# Reading a minibinder's interface with a replication initiator domain

The starting design was an 83-residue helical minibinder that lay with its second and third helices against the target, a Replication initiator A N-terminal domain-containing protein from Bacillota.

Target sequence: MDERFSKLSVEAKLLYGLMLDRMGLSRTNGLIDSLNRVYIYFTLDEVMECFHCAREKANKLIAELDARGIGLIETKRQRMGKPNIIYVKDFSSCG

Starting design: QFEEAERLIEEAAEGMGGFPSLSRLFRVALRYFRRLVRRFDEEMEDPDDPRERRRRMEFRMALFRDVLLEIRRRAREERRRRQ

The predicted pose of the binder on its target:
């Protein structure tokens, strides 16, 4: 749906592109959960560094992409202090 | 092909002088584009369905194109304000 992407900021569109790119590395490196879903690591600190932005802006970009916005990513908390993982939906597969 | 993306990169670069925030965003977009090109070469040996691989690449190229067009638009608006 064209309107969903038109509402994303250019920074959020770019962040989604970076996450899609990291999915390729995750597939190659075997980062696949027990349900055969590829996941990535992409921290808030990495977003801040990529865009040279404060934490508040980095959170807004994530919110544009997750369930609070377009719903193209899902962040899952892991147990025992492990880093959060992100599932990225490949919009192109909706065909 | 990547030729359209190269033209858009050159057009966006033309407008970057004196716009630090746009220059930063442009550098991030270039990093994404370089990785996209690298992944395309790697995926040529991928056993996945060629149609799905093409769709994924086409979507990623379209996303990058949209980013470059918006950067160009912002640069044009900033130049207009300086007049």
């Amino acid at each position: 749906m064209d309107e969903r992407f038109s509402k994303l900021s250019v920074e959020a569109k770019l962040l989604y592109g970076l996450m899609l790119d990291r999915m390729g590395l995750s597939r190659t490196n075997g980062l696949i959960d027990s349900l055969n879903r590829v996941y990535i690591y992409f921290t808030l600190d990495e977003v801040m560094e990529c865009f040279h932005c404060a934490r508040e802006k980095a959170n807004k970009l994530i919110a544009e992409l997750d369930a609070r916005g377009i719903g193209l990513i899902e962040t899952k908390r892991q147990r025992m202090g492990k880093p959060n993982i992100i599932y990225v939906k490949d919009f192109s597969s909706c065909g | 092909q990547f030729e359209e993306a190269e033209r858009l990169i050159e057009e966006a670069a033309e407008g970057m002088g004196g716009f630090p925030s746009l220059s930063r965003l442009f550098r991030v977009a270039l990093r994404y584009f370089r990785r996209l090109v690298r992944r395309f070469d790697e995926e040529m040996e991928d056993p996945d369905d060629p149609r799905e691989r093409r769709r994924r690449m086409e979507f990623r190229m379209a996303l990058f194109r949209d980013v470059l067009l918006e950067i160009r638009r912002r640069a044009r608006e900033e130049r207009r304000r300086r007049q």

From helix 2, binder L25, V28 and A29 gathered around target L14, while binder R35 formed a salt bridge with target D21. From helix 3, binder F59 sat among target F5, Y16, L20 and F91, and binder R60 paired with target D90.

All structures and binding effects here were computed, not measured, and may be mistaken. Each step was compared with the baseline, the best design up to that point.

## Step 1: A to R at position 29, L to Q at 36, F to L at 59, R to G at 60

Binder A29 touched target L14, and binder L36 made no lasting contact. Binder F59 and R60 both leaned on target L20, beside their aromatic and acidic partners. After these substitutions, predicted affinity was far lower, and no reliable bound arrangement emerged. Losing a ring and a salt bridge while crowding target L14 could all have contributed.

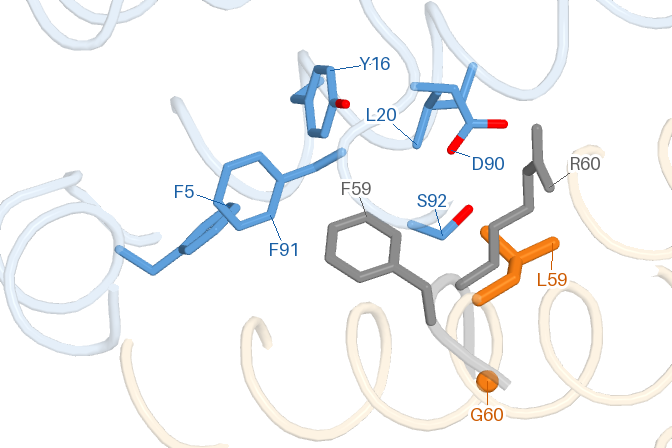
F to L at position 59 and R to G at 60, laid onto the earlier pose near target F5, Y16, L20, D90 and F91, with old side chains gray, new ones orange and target residues blue. These views use one predicted model apiece and draw its polar contacts as dashes; only those that persist from model to model count as bonds in the text.

## Step 2: Y to L at position 32, D to V at 49, R to K at 56

Binder Y32 covered target G17 and L18, binder R56 touched target D90, and binder D49 lay in a loop off the interface. The changes seemed to do little to predicted binding, so the baseline stayed. Binder L32 met target L18 and D21, and binder K56 still reached target D90, although binder V67 lost target L14. Leucine apparently offered a passable replacement surface here.

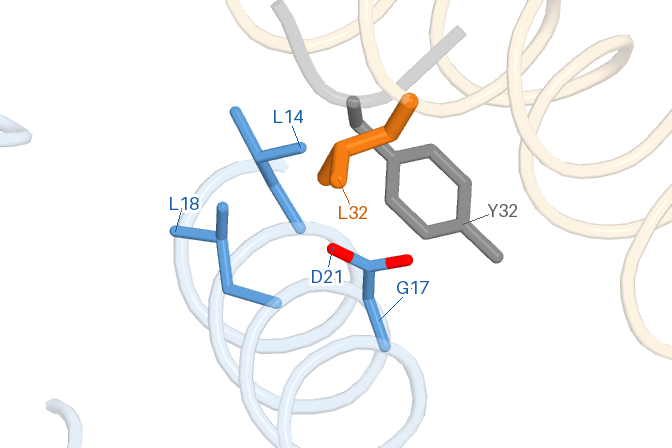
Y to L at position 32, near target L14, G17, L18 and D21.

## Step 3: F to Y at position 59, L to V at 63

Binder F59 occupied its largely aromatic patch, and binder L63 rested against target K13. The pair weakened the modelled interaction. Binder Y59 lost target F91, while binder V63 touched target F5 and K13. The added hydroxyl may have suited the nonpolar patch poorly, though the shorter valine could also have been responsible.

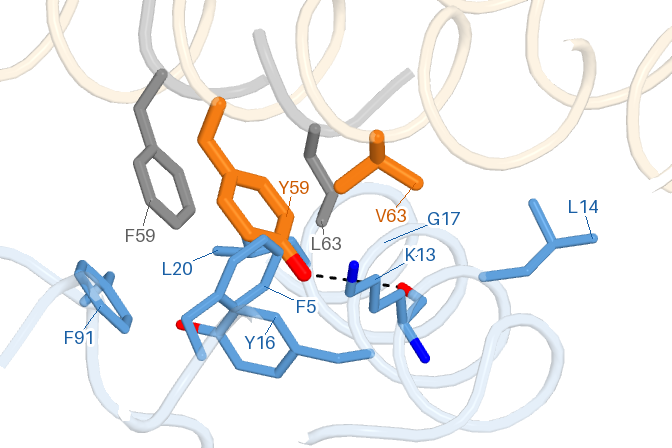
F to Y at position 59 and L to V at 63, near target F5, K13, Y16, L20 and F91.

## Step 4: R to H at position 35, L to F at 63, D to S at 66

Binder R35 paired with target D21, binder L63 met target K13, and binder D66 only grazed that lysine. Together, the substitutions were a large setback for predicted binding, leaving the binder's placement uncertain. Histidine is short and mostly uncharged, so it probably could not keep the salt bridge, and phenylalanine may have been too bulky.

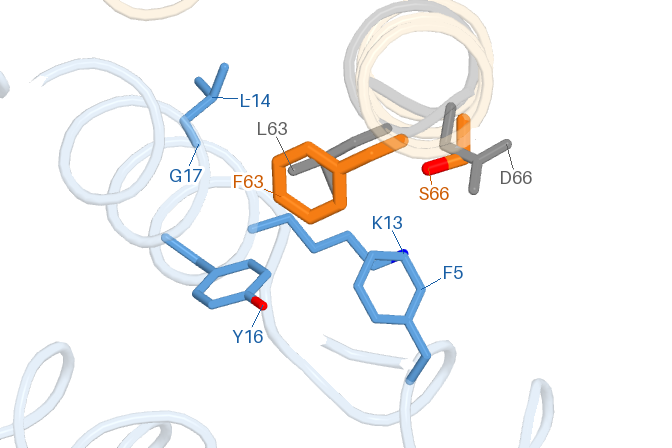
L to F at position 63 and D to S at 66, near target F5, K13, Y16 and G17.

## Step 5: Y to F at position 32, E to D at 70, R to L at 74

Binder Y32 lay over target G17 and L18, binder E70 touched target V10, and binder R74 paired with target E11. After these substitutions, predicted affinity was higher, and the variant became the baseline.

Binder F32 now also reached target L14 and D21, and binder D70 added a salt bridge to target K13. Binder L74 merely brushed target V10, and binder R56 lost its packing against target D90. Broader ring contact and the new charge pair plausibly outweighed the lost bridge to target E11.

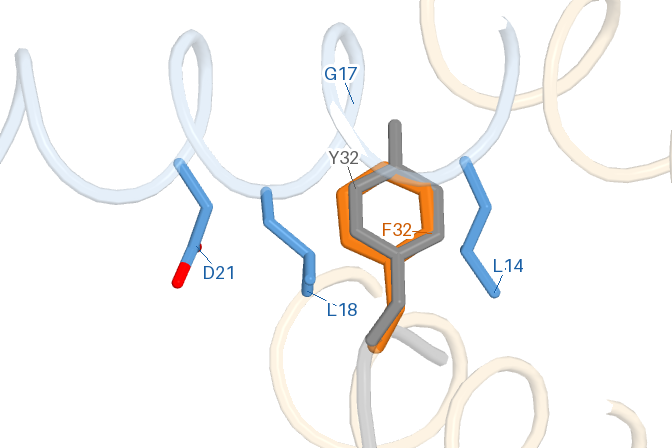
Y to F at position 32, near target L14, G17, L18 and D21.

## Step 6: R to V at position 56, I to R at 71

Binder R56 sat near the similarly charged target R27, and binder I71 skimmed target V10. The changes seemed to hurt predicted binding badly, and no dependable complex formed in the model. Such marginal contacts did not explain this, although arginine in place of isoleucine might have disturbed the binder's own packing.

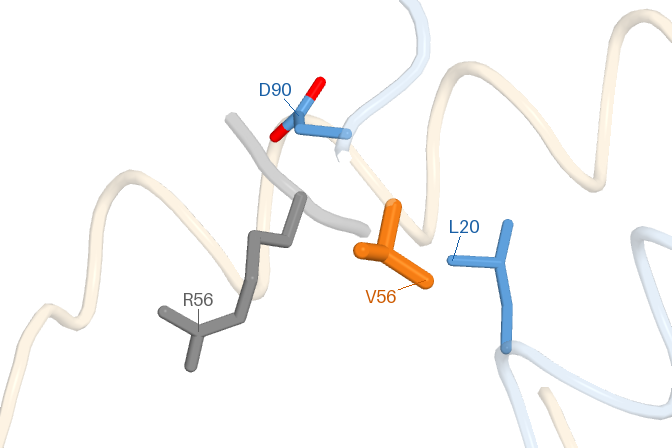
R to V at position 56, near target L20 and D90.

## Step 7: A to V at position 62, L to F at 74

Binder A62 and L74 made only glancing contact with target M1 and V10, respectively. The substitutions greatly weakened the computed interaction, and the binder could not be placed with confidence. Both added bulk at the rim, so crowding was possible, but the contacts gave no clear cause.

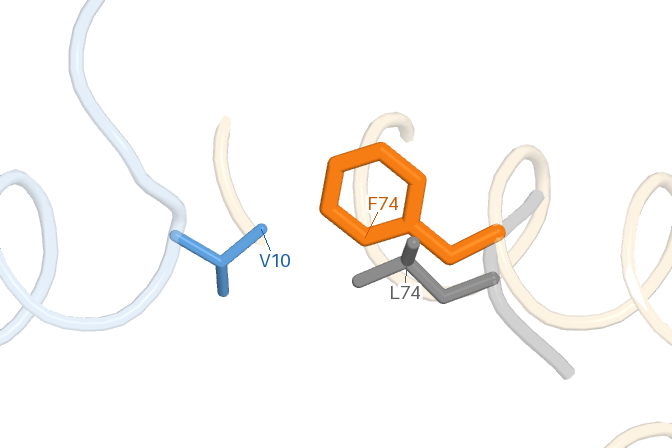
L to F at position 74, near target V10.

## Step 8: E to R at position 52, V to I at 67

Binder E52 lay near target D90, acid beside acid, and binder V67 touched target K13 and L14. The pair was an improvement for predicted binding and was carried forward. Binder R52 found no regular partner, and binder I67 kept the valine's neighbors. Relief of repulsion, fuller packing from the extra carbon, or both probably accounted for the gain.

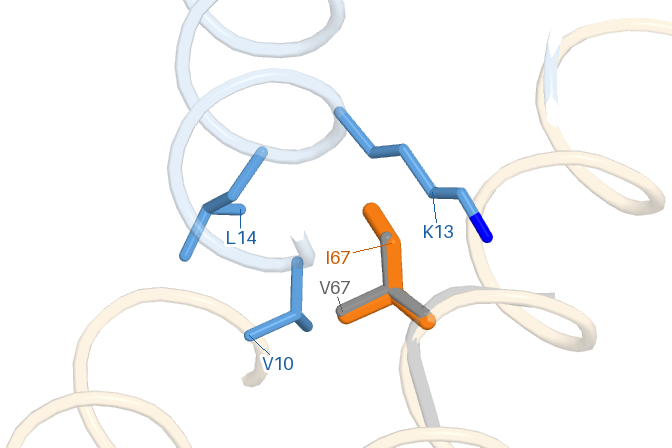
V to I at position 67, near target V10, K13 and L14.

## Step 9: L to P at position 25, R to Q at 39, R to A at 60, D to E at 66

Binder L25 touched target V10, E11 and F51. Binder R39, R60 and D66 formed salt bridges with target D21, D90 and K13, respectively. After these substitutions, predicted affinity was far lower, with no trustworthy pose. Proline probably distorted helix 2, and neither glutamine nor alanine could supply arginine's charge.

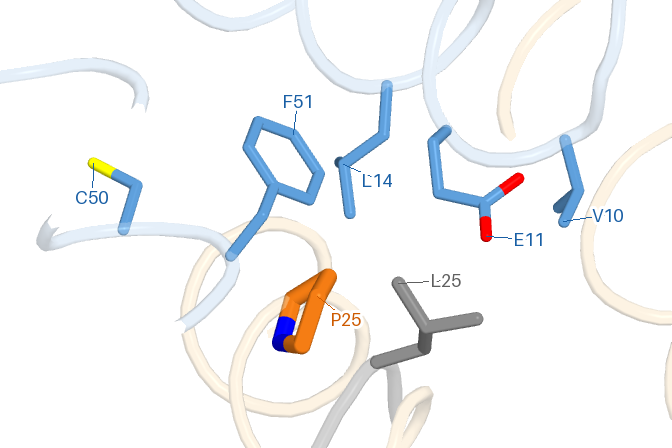
L to P at position 25, laid onto the earlier pose near target V10, E11, L14 and F51.

## Step 10: R to K at position 56, A to R at 62

Binder R56 grazed target D90 and S92, and binder A62 grazed target M1. The changes seemed to hurt modelled binding. Binder K56 settled against target S92, binder R62 against target M1 and binder F32 against target D21, but binder F59 lost target L20. The large arginine may have nudged the nearby ring out of place.

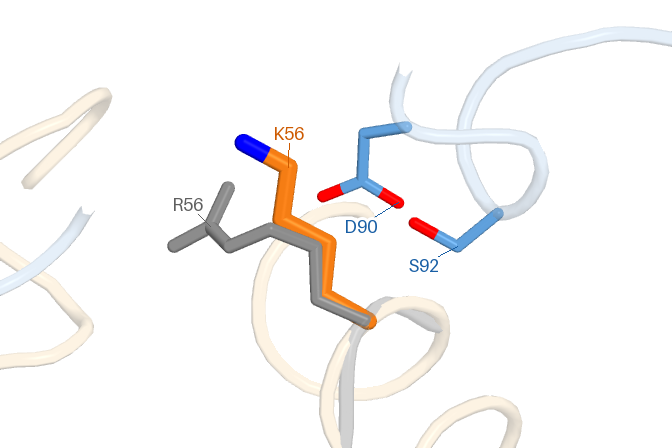
R to K at position 56, near target D90 and S92.

## Step 11: R to W at position 35, R to K at 60, L to K at 63

Binder R35 and R60 paired with target D21 and D90, while binder L63 now lay against target M1 and F5. This set sharply weakened the predicted interaction, leaving no credible docking. Tryptophan could not form a salt bridge, and placing lysine's charge in a nonpolar patch was probably costly too.

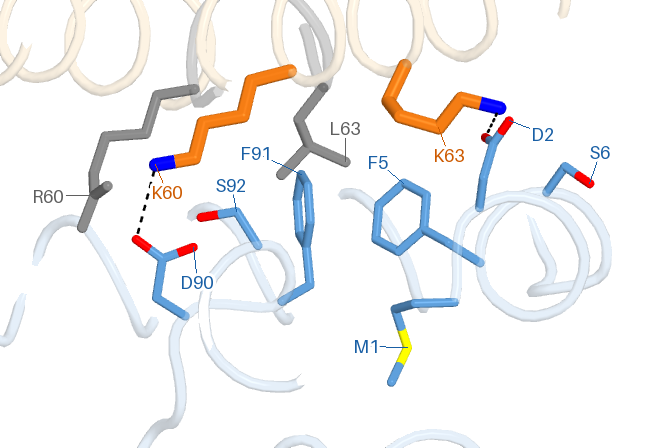
L to K at position 63 and R to K at 60, near target M1, F5, D90 and F91.

## Step 12: V to Q at position 28, F to Y at 59, L to I at 63, I to V at 71

Binder V28 touched target L14, and binder I71 brushed target V10. Binder F59 spanned target M1, F5, Y16, L20, F91 and S92, sharing M1 and F5 with binder L63. The combination was a setback for predicted binding.

Binder Q28 hydrogen-bonded to the backbone of target C50, binder Y59 hydrogen-bonded to target Y16, and binder I63 also reached Y16. However, binder Y59 lost target M1, F5 and S92, binder A29 and F32 lost target L14, and binder L25 lost target F51. The new hydrogen bonds apparently did not repay the lost nonpolar packing.

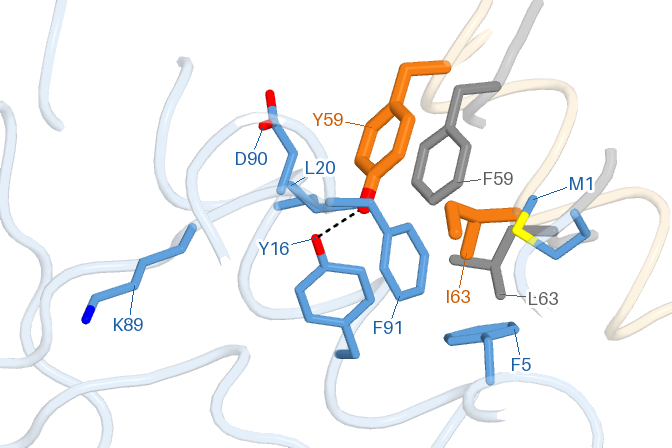
F to Y at position 59 and L to I at 63, near target M1, F5, Y16, L20 and F91.

## Step 13: R to K at position 55, R to K at 60, D to N at 70

Binder R55 skimmed target S92, while binder R60 and D70 paired with target D90 and K13. After these conservative substitutions, predicted affinity was lower. Binder K60 and N70 still touched target L20 and V10, but both salt bridges vanished, probably outweighing packing gained elsewhere. Lysine kept arginine's charge without reproducing its pairing.

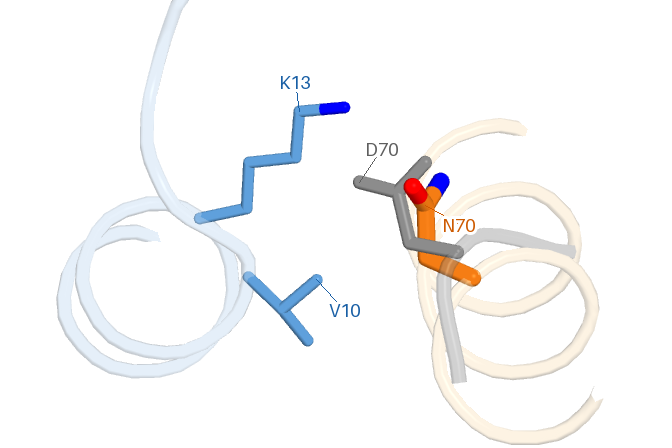
D to N at position 70, near target V10 and K13.

## Step 14: F to L at position 32, R to K at 39, I to K at 67

Binder F32 covered target L14 and G17, binder R39 gripped the side chain and backbone of target D21, and binder I67 touched target K13 and L14. The changes seemed to hurt predicted binding severely, and the pose became unreliable. Since leucine at 32 had been tolerated earlier, the lysines were likelier causes, especially the one placed beside positive target K13.

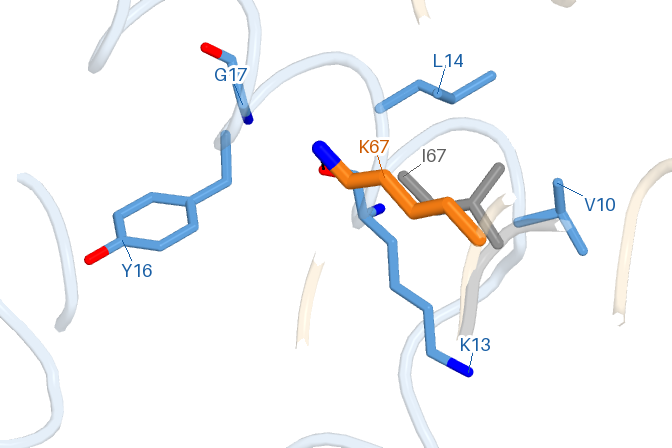
I to K at position 67, near target V10, K13 and L14.

## Step 15: A to R at position 13, D to R at 41, P to S at 50, R to K at 56

Binder A13, D41 and P50 had no persistent target partners, and binder R56 grazed target D90 and S92. The set strengthened the predicted interaction and became the baseline.

Binder R13, R41 and S50 stayed off the interface, and binder K56 sat near positive target R27. Binder L25 traded target E11 for L14, and binder D66 packed against target K13. The contacts explained little, though an indirect shift in seating was possible. Lysine at 56 had also appeared in neutral and weaker variants, so it could not take the credit.

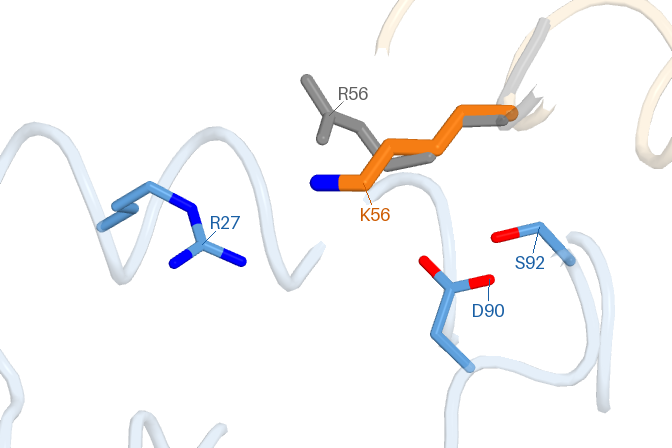
R to K at position 56, near target R27, D90 and S92.

## Step 16: F to V at position 32, R to H at 39, R to I at 55, K to S at 56

Binder F32 covered target L14 and G17, and binder R39 held target D21. Binder R55 brushed target S92, and binder K56 lay near target R27. The substitutions were a large setback for predicted binding.

Binder V32 reached only target L18, binder H39 lost contact, and binder R60 switched from target D90 to D21. Binder I55 met target L20 and D90, but this apparently could not offset the lost ring and rearranged charge pairs.

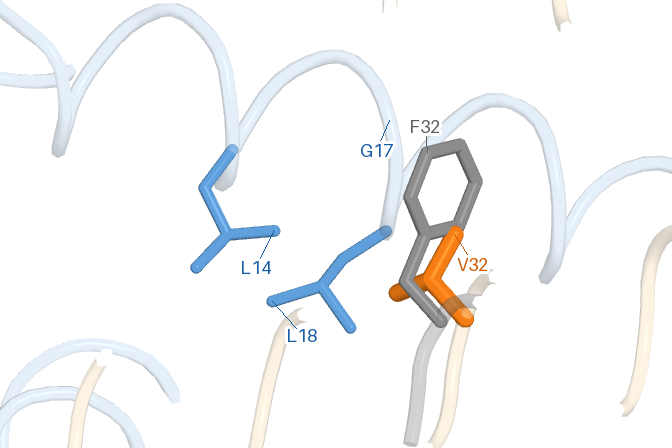
F to V at position 32, near target L14, G17 and L18.

## Step 17: R to G at position 31, R to L at 39

Binder R31 lightly touched target C50, and binder R39 made a salt bridge and a backbone hydrogen bond with target D21. After these substitutions, predicted affinity was lower. Neither new residue engaged the target. Losing that grip on target D21 was the likely cost, though glycine may also have loosened helix 2.

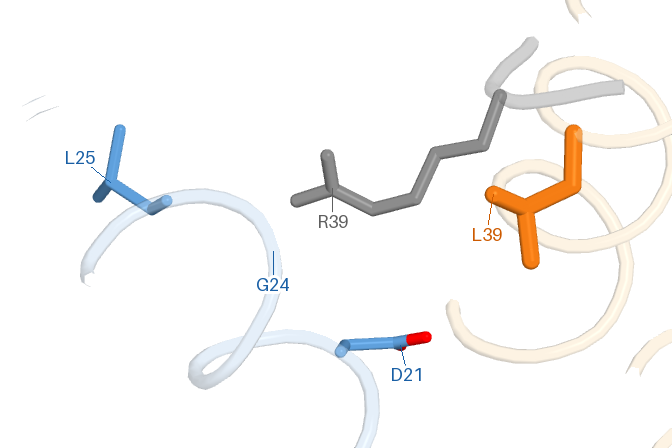
R to L at position 39, near target D21, G24 and L25.

## The resulting design

The best design came from step 15 and also carried the substitutions of steps 5 and 8. Its modelled interface was confident, and its predicted binding was far better than the start's.

Final design: QFEEAERLIEEAREGMGGFPSLSRLFRVALRFFRRLVRRFREEMEDPDDSRRRRRKMEFRMALFRDILLDIRRLAREERRRRQ

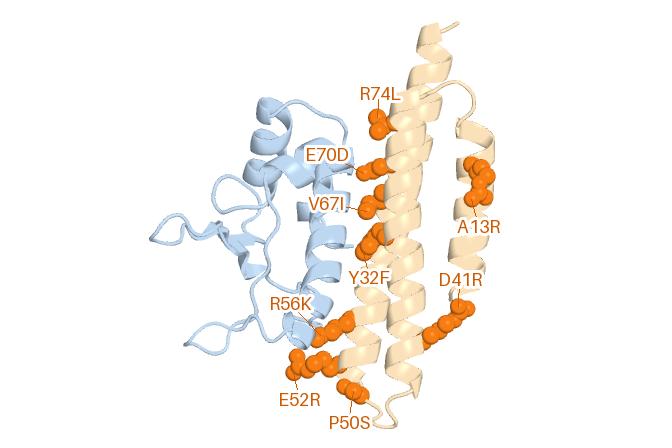
The whole final complex, with the target pale blue, the binder pale orange and side chains that differ from the start as orange spheres.

## What this target wants from a binder

The predictions favored a nonpolar center. Binder L25, V28, A29, F32 and I67 surrounded target L14, with phenylalanine at 32 also covering target G17. Binder F59 and L63 shared the patch around target M1, F5 and Y16, and F59 extended to target L20 and F91.

Around that center, they favored complementary charges: binder arginines at 35 and 39 for target D21, arginine at 60 for target D90, and aspartates at 66 and 70 for target K13. Every variant replacing one of those arginines fared worse in the models, even with lysine.

The predictions argued against charged or polar side chains in the center, tyrosine at 59, extra bulk at 62, proline within helix 2, and an acid at 52 near target D90. Because substitutions always came in groups, these preferences remained inferences, firmest where several steps agreed.